Side-chain changes in a nanobody designed against a SnoaL-like protein

The starting design was a nanobody (VHH) modelled against a SnoaL-like protein from Camelimonas. All structures and binding effects here came from computation, not measurement.

Target sequence: MQQQAHLPAEAARRLATQYIALWNEADATRRQALATELFTRGAAYLDPMMAGEGPDGISGMVGAAQQQFAGLSFNLRGEPEATGDCVRFSWSLGPAGGASVAAGTDFARVDGGRFSNVTGFIDQKPGDPPPAS

Starting binder sequence: EVQLVESGGGLVQPGGSLRLSCAASDYIFDDYVIGWYRQAPGKGREFVAAIVEGDYTYYADSVKGRFTISRDNSKNTVYLQMNSLRAEDTAVYYCAAFKLFSPGKAYWGQGTQVTVSS

Computed backbone of the complex, before any changes:
């Protein structure tokens, strides 16, 4: 019988880092492998613009979206936080070494060491000032 | 449908300057990220600079301090001023316009060649 344990901070950081690597991976085969490792089979992804289901659906969604991010990369913004089986982490999108063009915060539920649900929100749209650091 | 046409490329010596222009067939300055990308032979396409609503500008590290992006809404045109040019800036330069996080179509120009050679 398993009790819901509070996710350790290191695990939350590792999962959020893997998630960012997924969004930066342009090779479809490597991206698919990352998605399979990171997401449960029935995982759901949702943000204001896009949705995806399961590792295959999410990998395909990310690949399609990358056409809109040519030359831009995602980075973690601040430290991921965990409460129970939920992780909150923030990200920025921009040119390497440059100011963010967009930024957001994702909320993820963890099941068996993988994301079972990710819901994303936009903190900065293009043209907005960057979020305070 | 938006068409983008680049101009202003050419051959220049190291340390020289060029000004690229990107003329759009329709107004594109609301909600679009408009930018410059470049592709050297045998390499992938690389981000150079972008300008968005509110005249916020973004630059790749490799061009910061040397390149300046700007726009003229009355001419529906975006410019890239390239100063202190180096051999590694040699590439075909493309203008692009797109909306982030949108399933809509990105628009690309056909490119203009920039060659930096002594």
């Amino acid at each position: 019988m398993q009790q819901q344990a509070h996710l350790p901070a290191e695990a939350a950081r590792r999962l959020a880092t893997q998630y960012i690597a997924l969004w930066n991976e342009a090779d479809a085969t490597r991206r698919q492998a990352l998605a399979t490792e990171l997401f449960t089979r029935g995982a759901a992804y949702l943000d204001p613009m896009m949705a995806g289901e399961g590792p295959d659906g999410i990998s395909g969604m990310v690949g399609a979206a990358q056409q809109q991010f040519a030359g831009l990369s995602f980075n973690l913004r601040g430290e991921p936080e965990a409460t129970g089986d939920c992780v909150r982490f923030s990200w920025s999108l921009g040119p390497a070494g440059g100011a963010s063009v967009a930024a957001g915060t994702d909320f993820a539920r963890v099941d068996g060491g993988r994301f079972s649900n990710v819901t994303g929100f936009i903190d900065q749209k293009p043209g907005d000032p960057p979020p305070a650091s | 449908e938006v068409q983008l046409v680049e101009s202003g490329g050419g051959l220049v010596q190291p340390g020289g300057s060029l000004r690229l222009s990107c003329a759009a067939s329709d107004y594109i300055f609301d909600d679009y990220v408009i930018g410059w990308y470049r592709q050297a032979p045998g390499k992938g396409r690389e981000f150079v600079a972008a300008i968005v609503e509110g005249d916020y500008t973004y630059y790749a590290d490799s061009v910061k301090g040397r390149f300046t992006i700007s726009r003229d809404n009355s001419k529906n045109t975006v410019y890239l001023q390239m100063n202190s040019l180096r051999a590694e800036d040699t590439a075909v330069y493309y203008c692009a316009a797109f909306k982030l996080f949108s399933p809509g179509k990105a628009y690309w120009g056909q490119g203009t060649q920039v060659t930096v050679s002594s």

Numbering runs sequentially along each chain, not by an antibody scheme. The binder's CDR3 set Phe98 against target Gln68, and Leu100 and Phe101 into a hydrophobic patch that included target Phe69, Trp91 and Leu93. In CDR2, Val52, Tyr56 and Tyr58 met the target's loops around Pro95 and Pro126, while framework Tyr37 and Phe47 lay near target Ala70 and Gly71. Each variant changed the binder and was compared with the incumbent, the best design up to that point.

1. Val52→Ile changed a CDR2 residue resting on target Pro126. The binder was predicted to bind more tightly, and it became the incumbent. Ile52 kept that contact and also reached target Val101, so the extra carbon probably filled a hydrophobic gap, although neighbouring contacts shifted too.

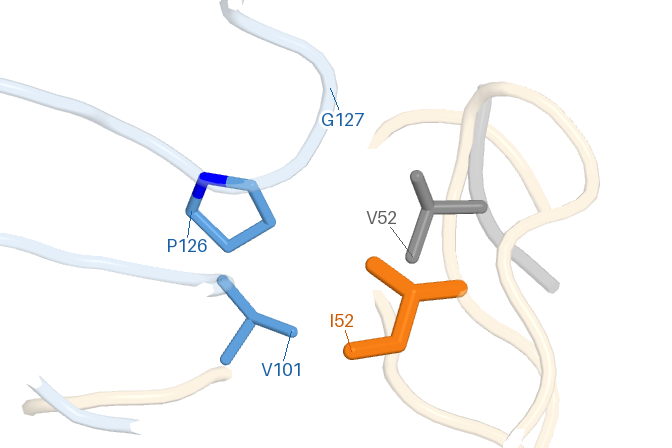
Val52→Ile near target Val101, Pro126 and Gly127, with the old side chain gray, the new one orange and target residues blue. Dashes in these pictures mark polar contacts in a single prediction; a bond that most other predictions lack is treated as absent in the text.

2. Glu53→His/Ser102→Thr/Pro103→Glu changed a CDR2 contact with target Gly127 and two CDR3 residues: Ser102, whose backbone hydrogen-bonded to target Gln68, and Pro103, against target Met49 and Met50. Carrying these, the binder was probably far weaker than the incumbent. It could not be placed reliably, and no single change could be blamed.

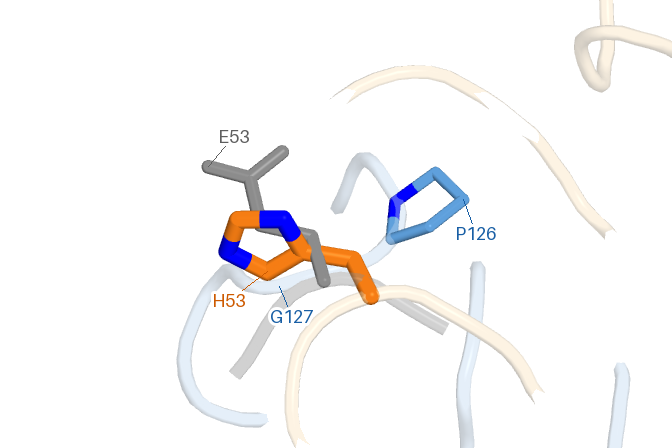
Glu53→His beside target Pro126 and Gly127.

3. Phe98→Ser removed the CDR3 ring lying against target Gln68. Predicted binding was much lower, with no dependable model of the complex. The ring may have both covered the glutamine and supported CDR3, which a small serine could not do.

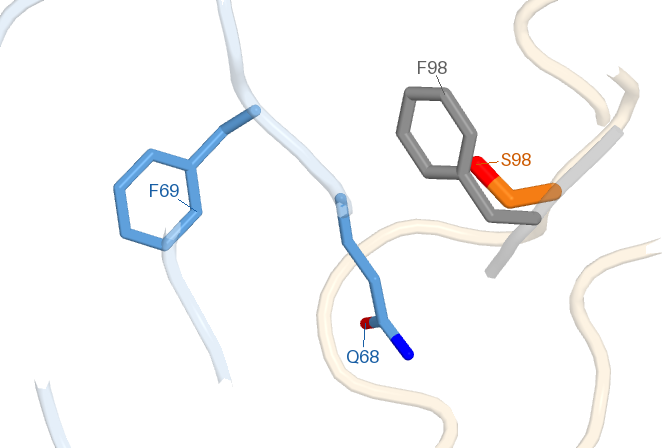
Phe98→Ser near target Gln68 and Phe69.

4. Tyr58→Arg replaced a CDR2 ring spanning target Gly71, Leu72 and Pro95. The modelled complex was far less stable, and its arrangement uncertain. A flexible, charged chain was probably a poor match for this uncharged loop surface.

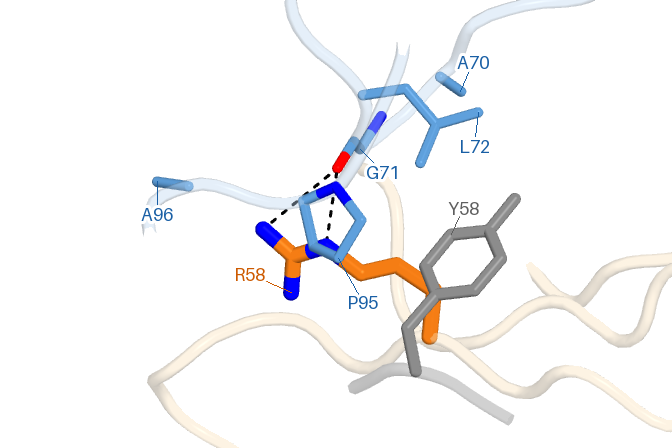
Tyr58→Arg near target Ala70, Gly71, Leu72, Pro95 and Ala96.

5. Tyr56→Ser shortened a CDR2 residue that covered target Pro95, Ala99 and Val101 and hydrogen-bonded to the Ala99 backbone. The binder was expected to bind much less tightly and found no clear position. Serine retained a hydroxyl but presumably lacked tyrosine's reach and packing surface.

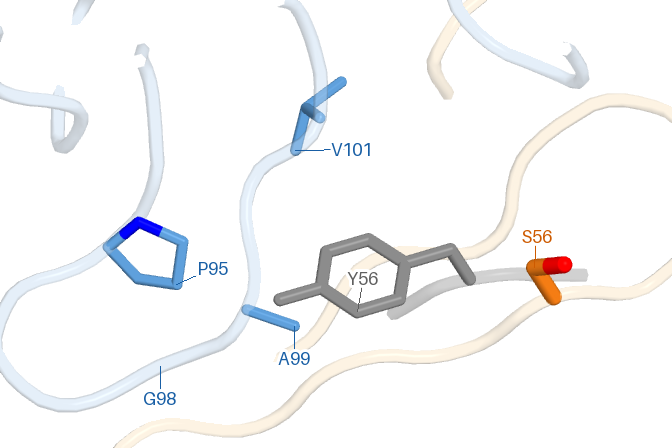
Tyr56→Ser near target Pro95, Gly98, Ala99 and Val101.

6. Ala106→Ile enlarged a CDR3 residue with no lasting target contact. Carrying it, the binder was predicted to be far stronger, and it became the incumbent. Ile106 lay against target Gln68, and binder Tyr37 gained a hydrogen bond to the backbone of target Gln67. The larger side chain probably extended the interface along this helix.

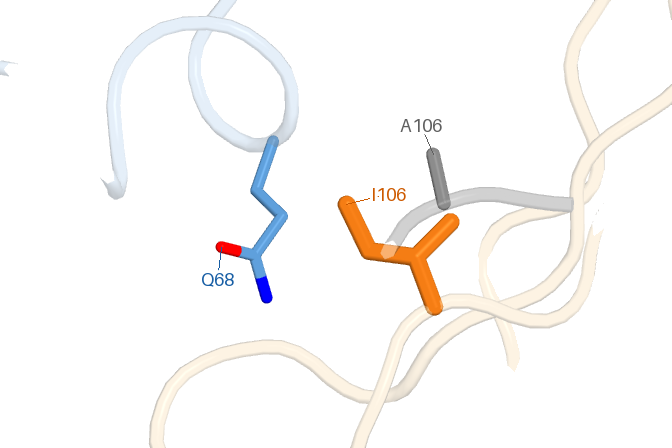
Ala106→Ile beside target Gln68.

7. Tyr58→Leu/Phe98→Gly/Leu100→Gln altered the rings against the target's Gly71 loop and Gln68, plus a CDR3 leucine touching target Gln68, Phe69 and Pro126. Computed binding was much lower, and no reliable placement emerged. Losing the ring at 98 had already been costly alone, but the contributions here could not be separated.

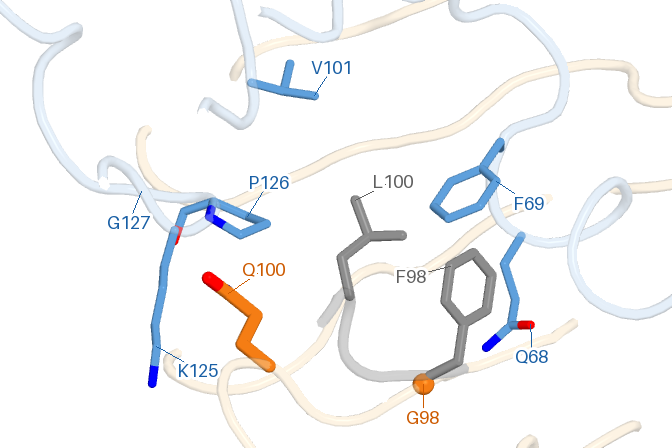
Leu100→Gln and Phe98→Gly, laid onto the earlier design's pose, near target Gln68, Phe69 and Pro126.

8. Tyr56→Ser/Phe101→Tyr/Ile106→Gln changed the binder's contacts with target Pro95 and Gln68, and the ring nestled among target Phe69, Phe74, Trp91, Leu93, Ala102 and Ile122. The complex was predicted to be far less stable, with no trustworthy geometry. Burying a hydroxyl can be costly, but Tyr56→Ser alone might have accounted for the result.

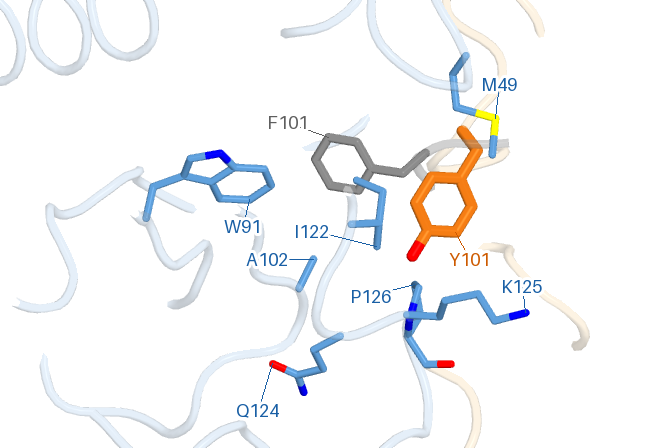
Phe101→Tyr among target Met49, Trp91, Ala102 and Ile122.

9. Pro103→Ile replaced a CDR3 proline that only grazed target Pro48 and Met49. The binder was expected to bind less tightly. Ile103 made fuller contact with target Met49, so the contacts did not explain the decline.

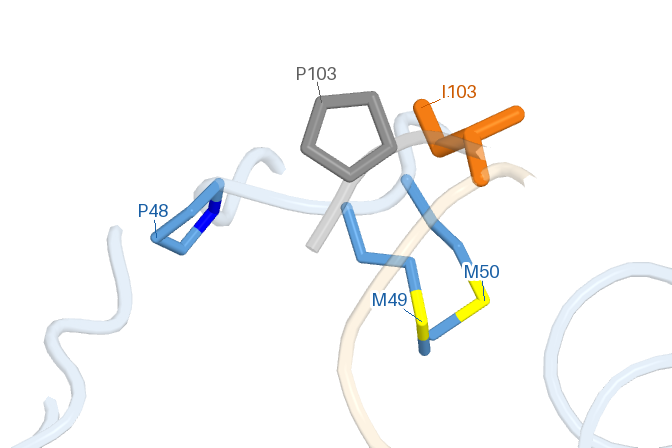
Pro103→Ile near target Pro48, Met49 and Met50.

10. Ile52→Leu/Tyr58→Trp/Ile106→Val made conservative swaps against target Val101 and Pro126, the Gly71 loop, and Gln68, respectively. Carrying them, the binder was probably weaker. Leu52 and Trp58 kept the old contacts, and Trp58 added a hydrogen bond to the backbone of target Ala70, but Val106 scarcely reached target Gln68. That shortfall was a possible cause, though it was not isolated.

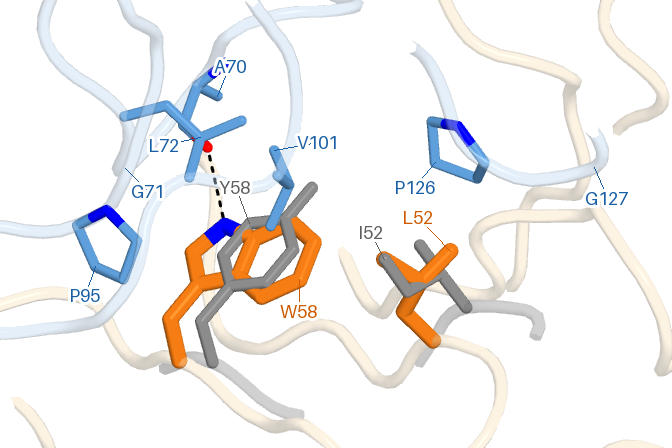
Tyr58→Trp and Ile52→Leu near target Ala70, Gly71, Pro95, Val101 and Pro126.

11. Ser102→Glu put a charge where CDR3 had brushed target Pro48, Met49 and Lys125. Predicted binding was about steady, and the incumbent stayed. Glu102 formed a salt bridge with target Lys125, but such pairs often gain little once the cost of shedding water is paid.

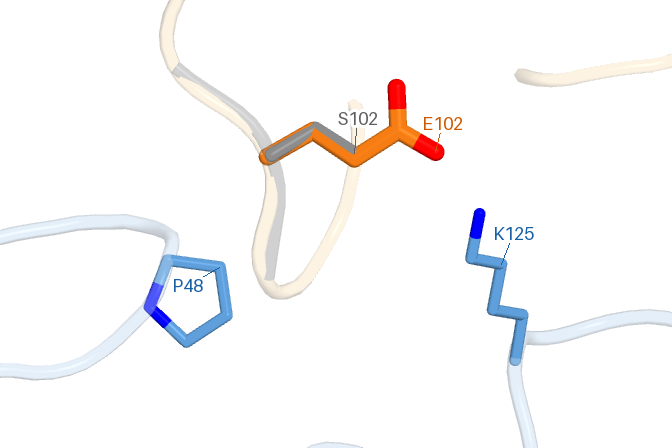
Ser102→Glu near target Pro48 and Lys125.

12. Tyr56→Asp/Phe98→Asn/Phe101→Ile removed the rings against target Pro95, Gln68 and the Trp91 pocket. The modelled complex was far less stable and poorly defined. This fitted the earlier losses at 56 and 98, leaving isoleucine's own effect at 101 unknown.

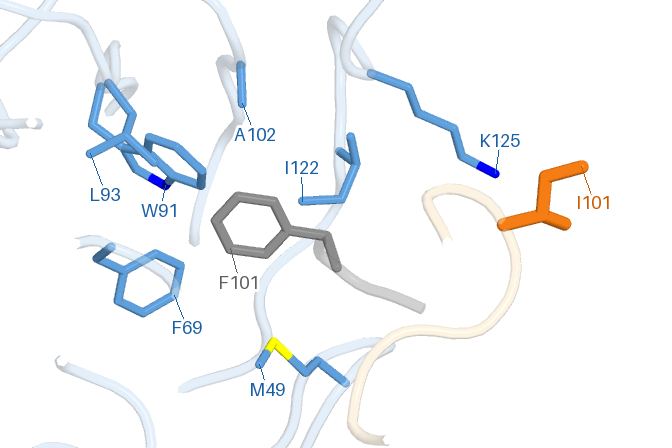
Phe101→Ile, laid onto the earlier design's pose, among target Phe69, Trp91, Leu93 and Ile122.

13. Ile106→Gln made the residue against target Gln68 polar. The binder was predicted to bind less tightly. Gln106 only skimmed target Gln67 and Gln68, and binder Tyr37 lost its hydrogen bond. Nonpolar bulk apparently suited this spot, even though the partners were glutamines.

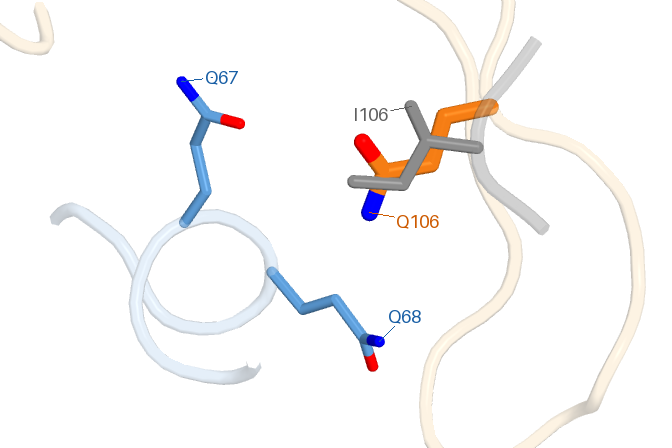
Ile106→Gln beside target Gln67 and Gln68.

14. Phe98→Tyr/Ser102→Glu/Pro103→Ile added a hydroxyl to the ring on target Gln68 and changed two residues loosely touching target Pro48 and Met49. Carrying these, the binder was probably stronger, and it became the incumbent. Tyr98 stayed on target Gln68, the backbones of binder Lys99 and Glu102 hydrogen-bonded to that glutamine, and Ile103 met target Met49, Met50 and Ala65. Neither Glu102 nor Ile103 had helped alone, and Tyr98 was never tested alone, so the credit belonged to the set, which perhaps reseated CDR3.

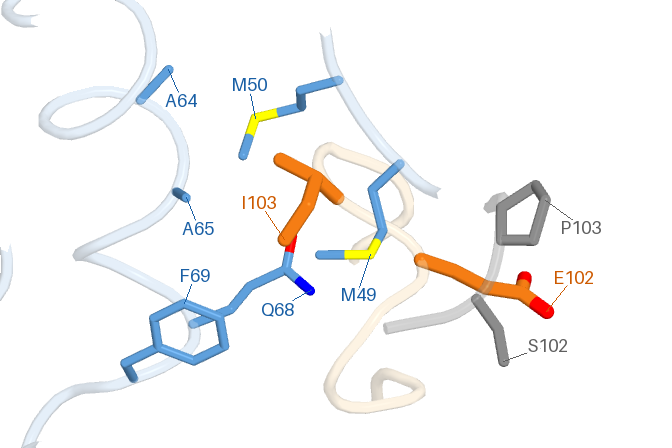
Pro103→Ile and Ser102→Glu, with the old binder laid onto the new pose, near target Met49, Met50, Ala65 and Gln68.

15. Leu100→Val shortened a residue that touched target Phe69 and Pro126 and bonded through its backbone to target Gln68. Computed binding was lower. Val100 kept the packing partners but lost the hydrogen bond, and binder Tyr37 and Glu53 lost their bonds to the target too. A shorter side chain, branched near the backbone, may have shifted the loop.

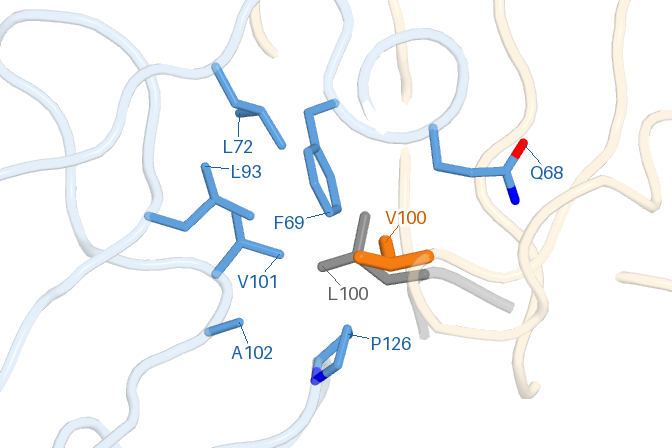
Leu100→Val near target Gln68, Phe69, Leu93 and Pro126.

16. Asp30→Ala/Leu100→Thr/Ile106→Leu changed a CDR1 residue faintly touching target Gly127, the same leucine at 100, and the contact with target Gln67 and Gln68. The complex was predicted to be far less stable. Ala30 made no lasting contact, Leu106 kept its partners, and Thr100, like valine, lost the backbone bond to target Gln68. Position 100 was a plausible contributor, but the contacts did not explain so large a drop.

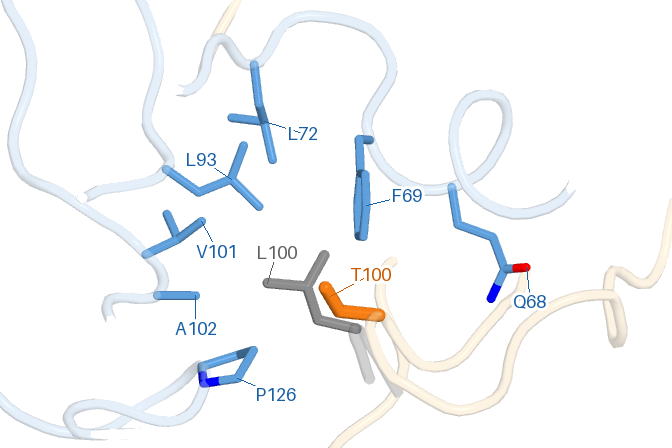
Leu100→Thr near target Gln68, Phe69, Leu93 and Pro126.

17. Phe101→Glu replaced the ring enclosed by target Met49, Phe69, Trp91, Ala102, Ile122 and Lys125. The binder was expected to bind less tightly. Glu101 made only glancing contact with target Met49 and Pro126, probably because a charge was unwelcome in the largely hydrophobic pocket.

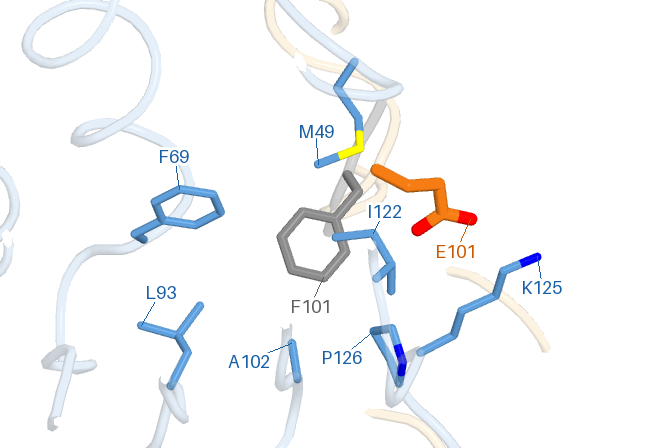
Phe101→Glu near target Met49, Phe69, Leu93, Ile122 and Lys125.

The best design was variant 14, carrying Val52→Ile/Phe98→Tyr/Ser102→Glu/Pro103→Ile/Ala106→Ile. It was predicted to bind far better than the start, through a confidently modelled interface.

Final binder sequence: EVQLVESGGGLVQPGGSLRLSCAASDYIFDDYVIGWYRQAPGKGREFVAAIIEGDYTYYADSVKGRFTISRDNSKNTVYLQMNSLRAEDTAVYYCAAYKLFEIGKIYWGQGTQVTVSS

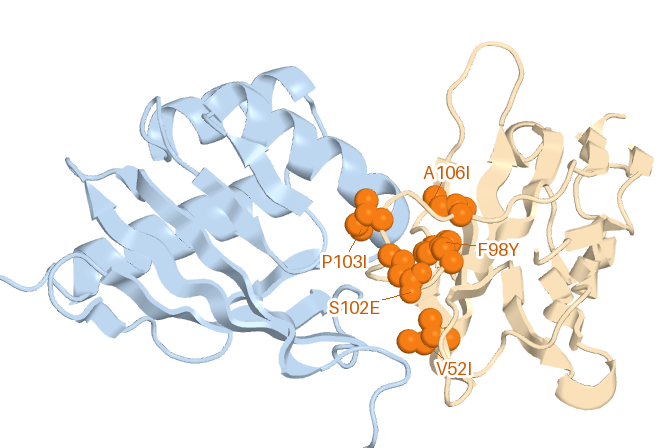
The final complex, with the target pale blue, the binder pale orange and side chains differing from the start as orange spheres.

Against this target, the predictions favored a CDR3 wrapped around target Gln68, with an aromatic ring at binder position 98, isoleucine at 106 and backbone hydrogen bonds between them. They favored binder Leu100 against target Phe69 and Pro126, and binder Phe101 in the pocket by target Trp91 and Ile122. In CDR2, they favored isoleucine at 52 against target Val101 and tyrosines at 56 and 58 around target Pro95. Binder Glu102 and Ile103 were favored only as a set with Tyr98. The predictions disfavored serine in place of the rings at 56 or 98, charge at 58 or 101, a shorter branched residue at 100 and a polar one at 106.